A protein surface that mixes nonpolar side chains with charged ones poses a double problem: a binder has to cover the oily patches while leaving each charge either a partner or access to water. Here that surface is a largely helical face of an Impact N-terminal domain-containing protein from Bacillota, and the binder is a nanobody. Every structure and every change in binding described here comes from prediction, not from measurement.

The target sequence is: MNYKTIKNDGIFEEEIKKSRFICQLKRVDTEEEGRQFIAQIKKEHYKATHSCSAMIIGEHAEIKRSSDDGEPSGTAGVPMLTVLEKQGLTNVVAVVTRYFGGIKLGAGGLIRAYSGSVANALKENWSS

The starting nanobody is: EVQLVESGGGLVQAGGSLRLSCVASGINSGDLNAAWYRQPPGNERDWVATIIRGRILYADSVKGRFTVSRDNAKNTLYLQMNSLEPEDTATYYCWDIVEHIWGQGTLVTVSS

The predicted pose of the binder on its target:
Amino acid sequence: MNYKTIKNDGIFEEEIKKSRFICQLKRVDTEEEGRQFIAQIKKEHYKATHSCSAMIIGEHAEIKRSSDDGEPSGTAGVPMLTVLEKQGLTNVVAVVTRYFGGIKLGAGGLIRAYSGSVANALKENWSS
Amino acid sequence: EVQLVESGGGLVQAGGSLRLSCVASGINSGDLNAAWYRQPPGNERDWVATIIRGRILYADSVKGRFTVSRDNAKNTLYLQMNSLEPEDTATYYCWDIVEHIWGQGTLVTVSS
Repeated sequence: MNYKTIKNDGIFEEEIKKSRFICQLKRVDTEEEGRQFIAQIKKEHYKATHSCSAMIIGEHAEIKRSSDDGEPSGTAGVPMLTVLEKQGLTNVVAVVTRYFGGIKLGAGGLIRAYSGSVANALKENWSS
Repeated sequence: EVQLVESGGGLVQAGGSLRLSCVASGINSGDLNAAWYRQPPGNERDWVATIIRGRILYADSVKGRFTVSRDNAKNTLYLQMNSLEPEDTATYYCWDIVEHIWGQGTLVTVSS
């Protein structure tokens, strides 16, 4: 059956206004696998300020989930999910972990940072 | 290739109104997910408002005065600016969330 997903698991890291943003992509087949990956990342990065997530599951992208993990509502998970959805992907989970660097980005800055982190991780993983 | 073109800027007196447009081209069918930013003279770009998946978020400095709307049939994002103040003087930019691209900007000057 034909559906589009990431070629390989991937990682991308960048610094924006002193905050570290680490995006990790994983191919998963079920929502439970996605939740397990999110839990694993949160455990590994337990000192991070946020580990925001988005996932799309199913041959027809029928399951879509996102979490802001303490960022202001709609500023992290939804931007991440939107990038995954508009790239036509499914069976993928993205987790963006933020280590707060002391400078607030505001809602617009967060939307830009989280969507950009996923977009850049996809470009690194997809095009290579 | 996705491109964004802003228009509608100009000179307006304090208390006045302007409506900006951002026309997107090269986008596949579907809703535009985009933001308005502004760059005051000699300053960095500041976030103004975002529309994503039908949800609209505003910077505190423009809440109640600015309104974002979208015409998906025309791939156009609008920024209605009311009760303009001299501090709103800036070049206003449209930014696409998915493709991470900017338009060329449109200048708004608010005179006292």

Residues are numbered sequentially along each chain, not by an antibody scheme. At the start, the binder's CDR2 rests T50 on target I111 and I52 on target V78, P79 and T82, while its R53 forms a salt bridge with target E85. Framework W47 covers target A107 and G108, and binder W95 and W102 lie against target R112. Each variant is made from the running best and compared with it.

The first variant combines T50L in CDR2 with I97G in CDR3, and is computed to be strongly unfavorable. Originally T50 packs against target I111, and I97 grazes target I111 and S115. The variant has no reliable docked structure, so neither the bulkier leucine nor the flexible glycine can be singled out.

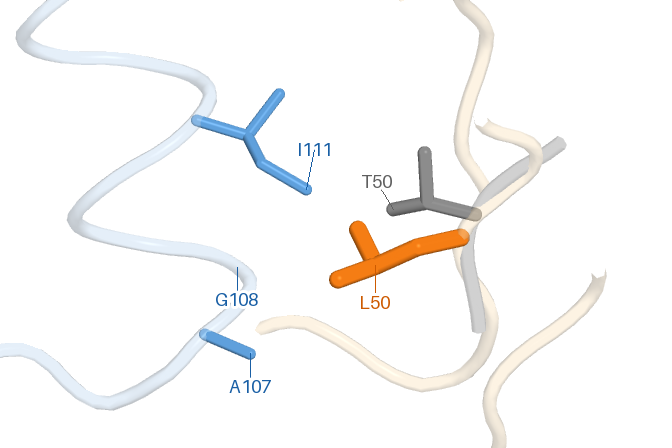
T50L near target A107, G108 and I111, with the old side chain in gray, the new one in orange and target residues in blue. Dashes in these pictures mark polar contacts in a single prediction; the discussion ignores those that don't recur across predictions.

R53H, in CDR2, is predicted to impair binding. Histidine touches target T82 and hydrogen-bonds to target E85, but the salt bridge is gone. A short, mostly neutral side chain is probably a poorer partner for that carboxylate than arginine.

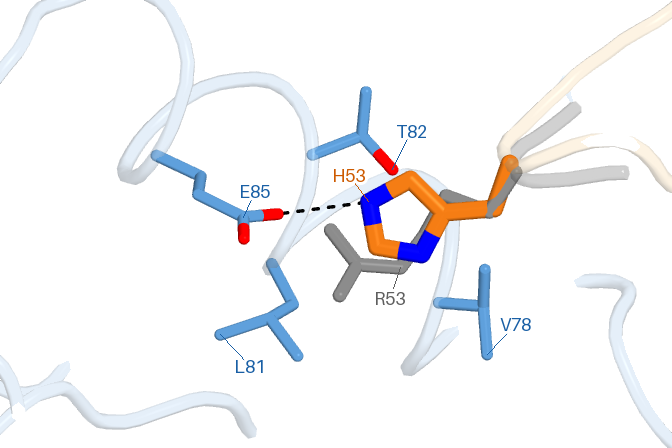
R53H with target V78, L81, T82 and E85.

With I97Y, the prediction is a large impairment of binding. Isoleucine only brushes target I111 and S115, yet tyrosine leaves the complex without a dependable pose. The ring may need more room than is available.

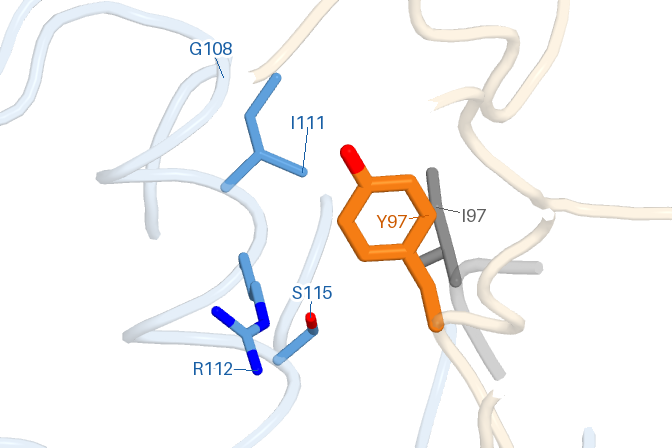
I97Y with target G108, I111, R112 and S115.

The CDR2 swap L57F is computed to be favorable. Leucine hardly reaches target I111, whereas phenylalanine lies against target G74, A107 and I111. Glycine and alanine leave a shallow surface that a flat ring can plausibly cover well. F57 joins the running best.

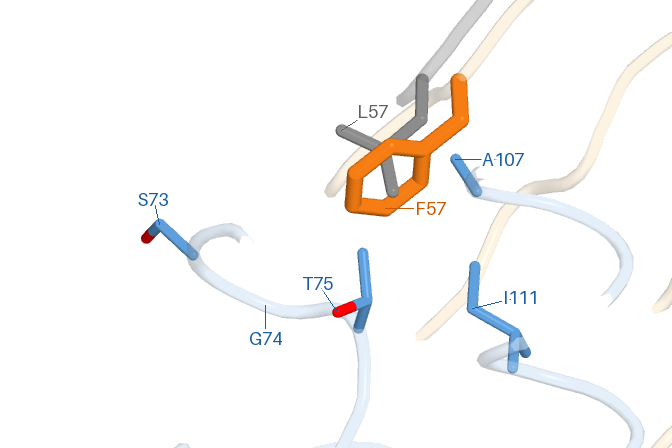
L57F with target S73, G74, T75, A107 and I111.

H100E, in CDR3, is predicted to leave binding about the same. Histidine's packing on target G116 gives way to a salt bridge with target K123, and binder S29 gains a backbone hydrogen bond to target K86. The new ion pair may only repay the lost packing and the cost of shedding water. H100 stays.

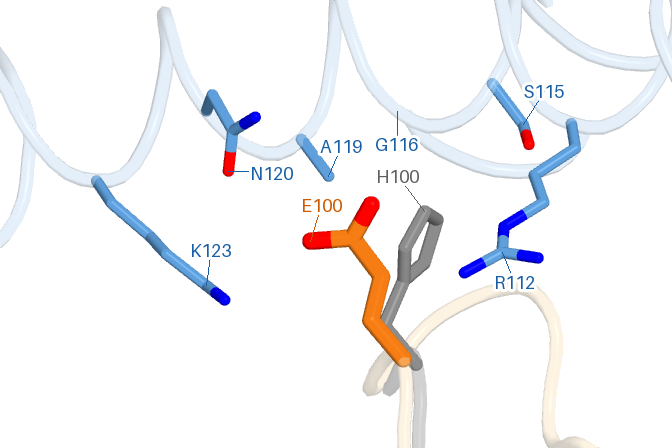
H100E with target R112, S115, G116, A119, N120 and K123.

Shortening CDR2's I52 through I52V is computed to be neutral. Valine keeps target T82 but lets go of target V78 and P79, while binder R55 settles against target G74, perhaps compensating. The running best keeps isoleucine.

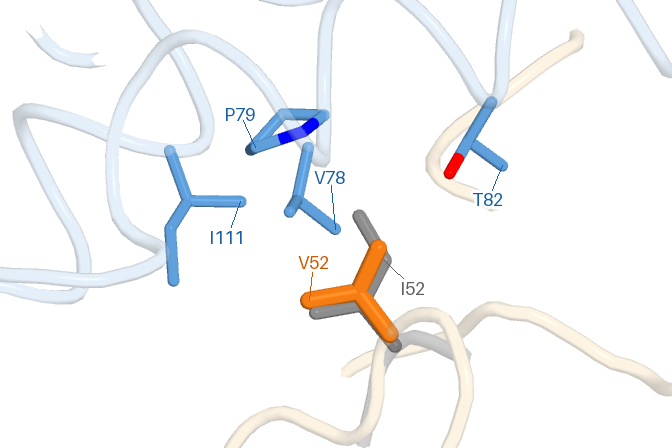
I52V with target V78, P79, T82 and I111.

Together, N33L in CDR1 and R53M are predicted to impair binding severely. Leucine adds target K86 to asparagine's contact with target T82. Methionine preserves arginine's packing on target V78 and T82 but cannot form the E85 salt bridge. New contacts from binder S29 to target K86, and from binder V98 and E99 to target Q87, do not rescue the variant. The lost bridge is the likeliest cause, given R53H, though the swaps are not separated.

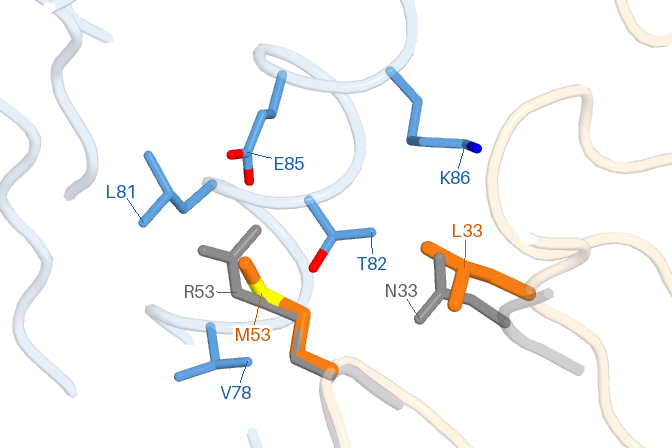
N33L and R53M with target V78, L81, T82, E85 and K86.

For D31N in CDR1, the predicted effect is negligible. Aspartate and asparagine both just skim target K86, and the backbone hydrogen bond from binder S29 to that lysine reappears. The short aspartate seems to make little use of its charge. The swap is not kept.

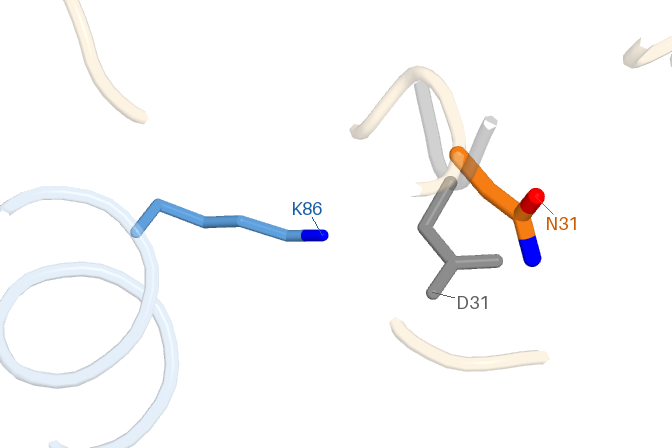
D31N beside target K86.

I97Y, now on the F57 background, is computed to be unfavorable. This time there is a pose, in which tyrosine presses on target I111, R112 and S115, well beyond isoleucine's light touch. The added contact does not explain the setback, although strain from fitting the ring is possible.

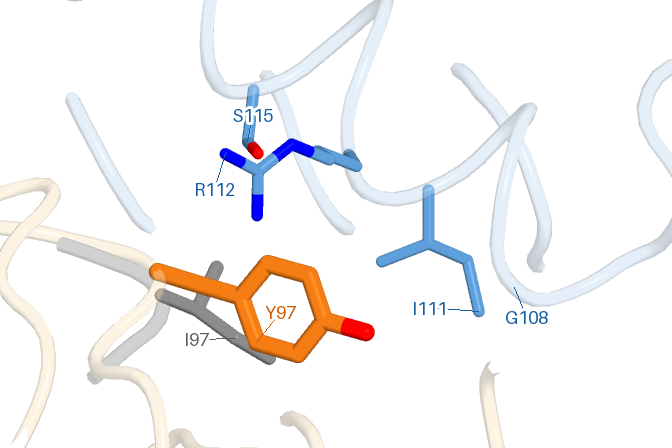
I97Y on the F57 background, with target G108, I111, R112 and S115.

N33W makes no appreciable difference to predicted binding. Tryptophan rests on target T82 just as asparagine does, and binder S29 again hydrogen-bonds to target K86. The position appears to tolerate bulk without profiting from it, and N33 remains.

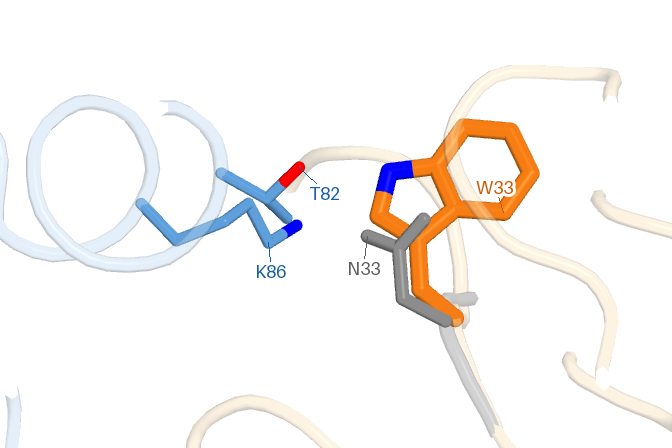
N33W with target T82 and K86.

D31Q is likewise computed to be neutral. A glancing contact with target K86 becomes a backbone hydrogen bond, while binder R53 hydrogen-bonds to target T82 and binder R55 meets target G74. These small additions bring no net predicted gain, so the running best stands.

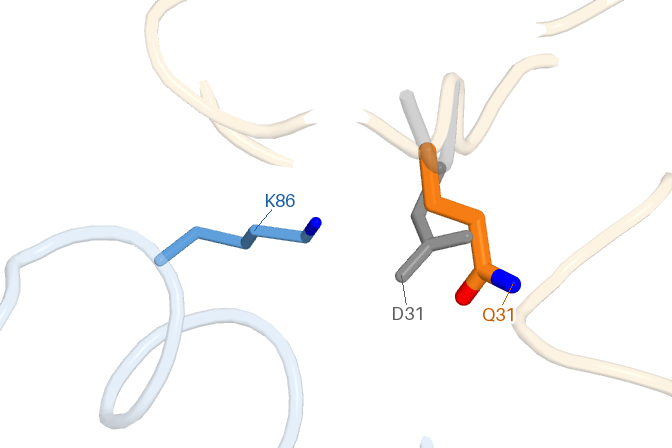
D31Q beside target K86.

The pairing of N33Y with F57T is computed to be highly unfavorable. No trustworthy pose remains to show what becomes of N33's contact with target T82 or F57's with target G74, A107 and I111. Since position 33 accepts tryptophan and the ring at 57 was a predicted gain, suspicion falls mainly on the small, polar threonine.

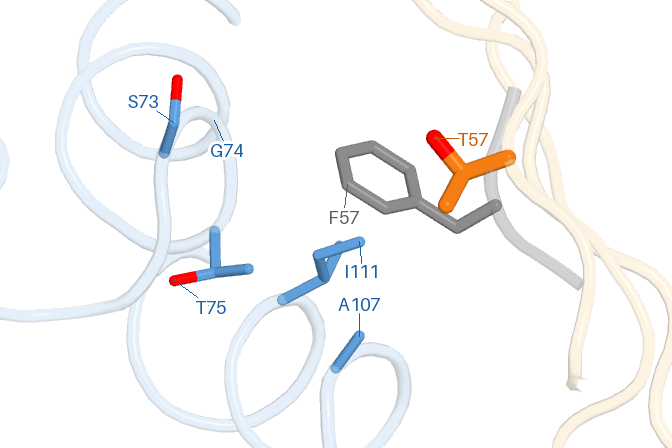
F57T with target S73, G74, T75, A107 and I111.

S29D and D31E, both in CDR1, are together predicted to improve binding. In the running best, S29 has no stable contact and D31 scarcely meets target K86. Now D29 and E31 each pack against that lysine and form a salt bridge with it, glutamate presumably helped by its extra reach. Binder R53 loses target V78 and sits near the like charge of K86, a repulsion the acids may soften. Both swaps are carried forward, with their separate shares unresolved.

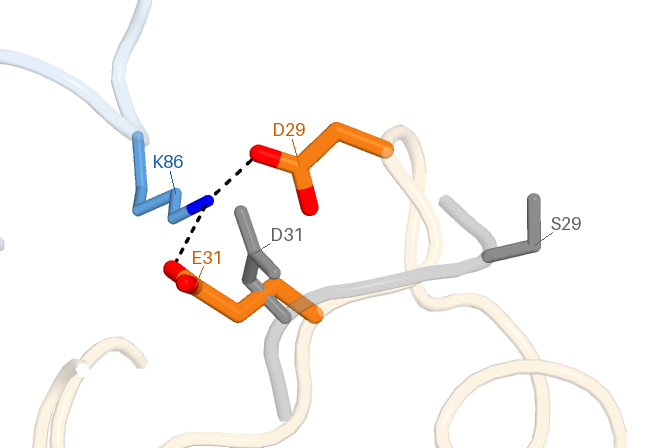
S29D and D31E around target K86.

Next, D29Y is computed to be unfavorable. Tyrosine still packs on target K86 but gives up the salt bridge. Binder R53 moves away from that lysine, and binder F57 loses a contact with target T75. The result suggests that the charge at position 29 matters, and that packing cannot replace it.

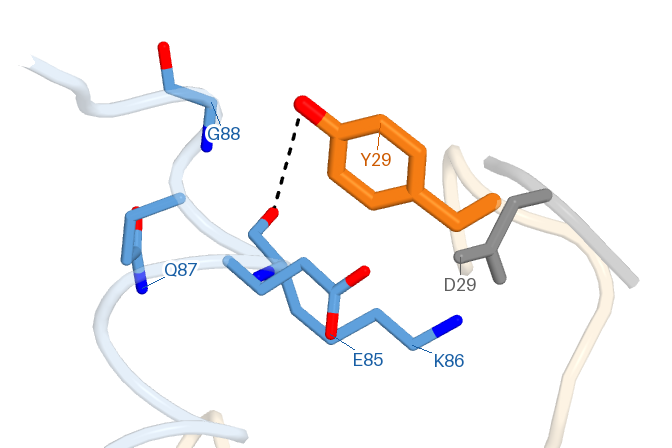
D29Y with target E85, K86, Q87 and G88.

H100Q is predicted to improve binding. In the current running best, histidine hydrogen-bonds to target S115 and the backbone of target G116. Glutamine keeps the S115 bond and trades the other for packing on target A119. Binder W102 regains target R112, while binder F57 slips off target T75. A flexible, neutral amide may fit this helix better than a rigid ring, without glutamate's cost of shedding water. Q100 enters the running best.

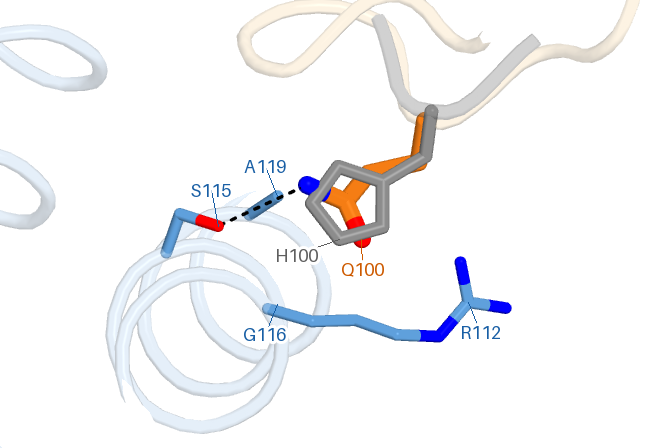
H100Q with target R112, S115, G116 and A119.

A large impairment of binding is predicted for I97F. Isoleucine lightly touches target V83, I111 and S115, while phenylalanine packs more firmly on I111 and S115. The contacts alone do not account for the outcome, but with the tyrosine results it points to the ring, more than the hydroxyl, as the trouble.

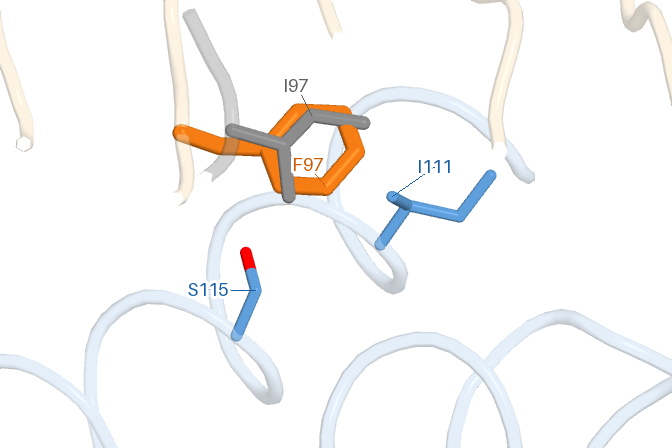
I97F with target I111 and S115.

Combining E31W with R53H is computed to be strongly unfavorable. Tryptophan makes no lasting contact, forfeiting glutamate's salt bridge with target K86, and binder D29 stops packing on that lysine. Histidine touches target V78 but loses arginine's hold on target T82 and E85. New contacts from binder I52 to target I111 and binder R55 to target S73 do not make up for this. R53H is already unfavorable alone in the earlier prediction, so the share due to E31W is uncertain.

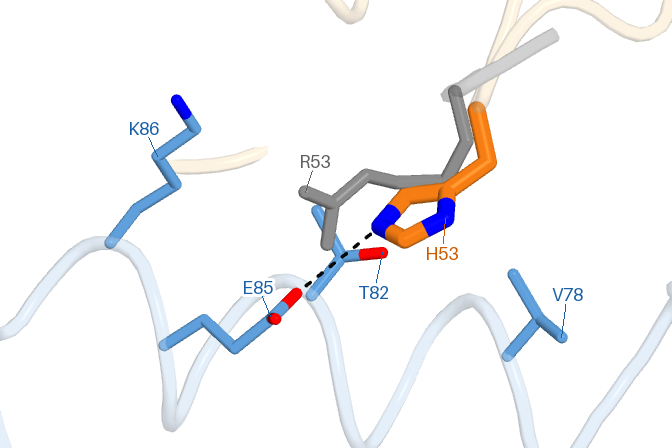
R53H with target V78, T82, E85 and K86.

The best design overall carries S29D, D31E, L57F and H100Q. It has a confidently modelled interface and is predicted to bind far better than the start.

Its sequence is: EVQLVESGGGLVQAGGSLRLSCVASGINDGELNAAWYRQPPGNERDWVATIIRGRIFYADSVKGRFTVSRDNAKNTLYLQMNSLEPEDTATYYCWDIVEQIWGQGTLVTVSS

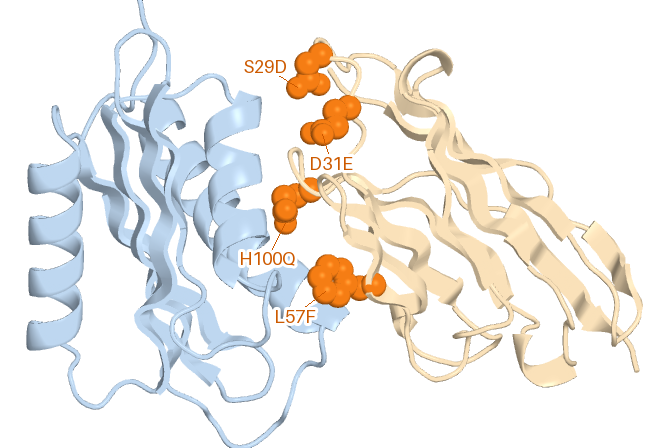
The final complex, with the target in pale blue, the binder in pale orange and the side chains that differ from the start as orange spheres.

For this target, the predictions favor a nonpolar core bordered by matched charges. On the binder, that means an aromatic ring at 57 over target G74, A107 and I111, arginine at 53 for target E85, and acids at 29 and 31 for target K86, with the clearer evidence at 29. Glutamine is favored at 100, beside target S115 and A119. Binder W47, W95 and W102 cover target A107, G108 and R112, though they were never varied, and T50 and I52 complete the packing. Position 52 tolerates valine, and 33 tolerates tryptophan. The predictions argue against an aromatic ring in place of I97, against removing the charge at 29 or 53, and, less directly, against a small polar residue at 57. They also show that extra contact does not by itself improve predicted binding.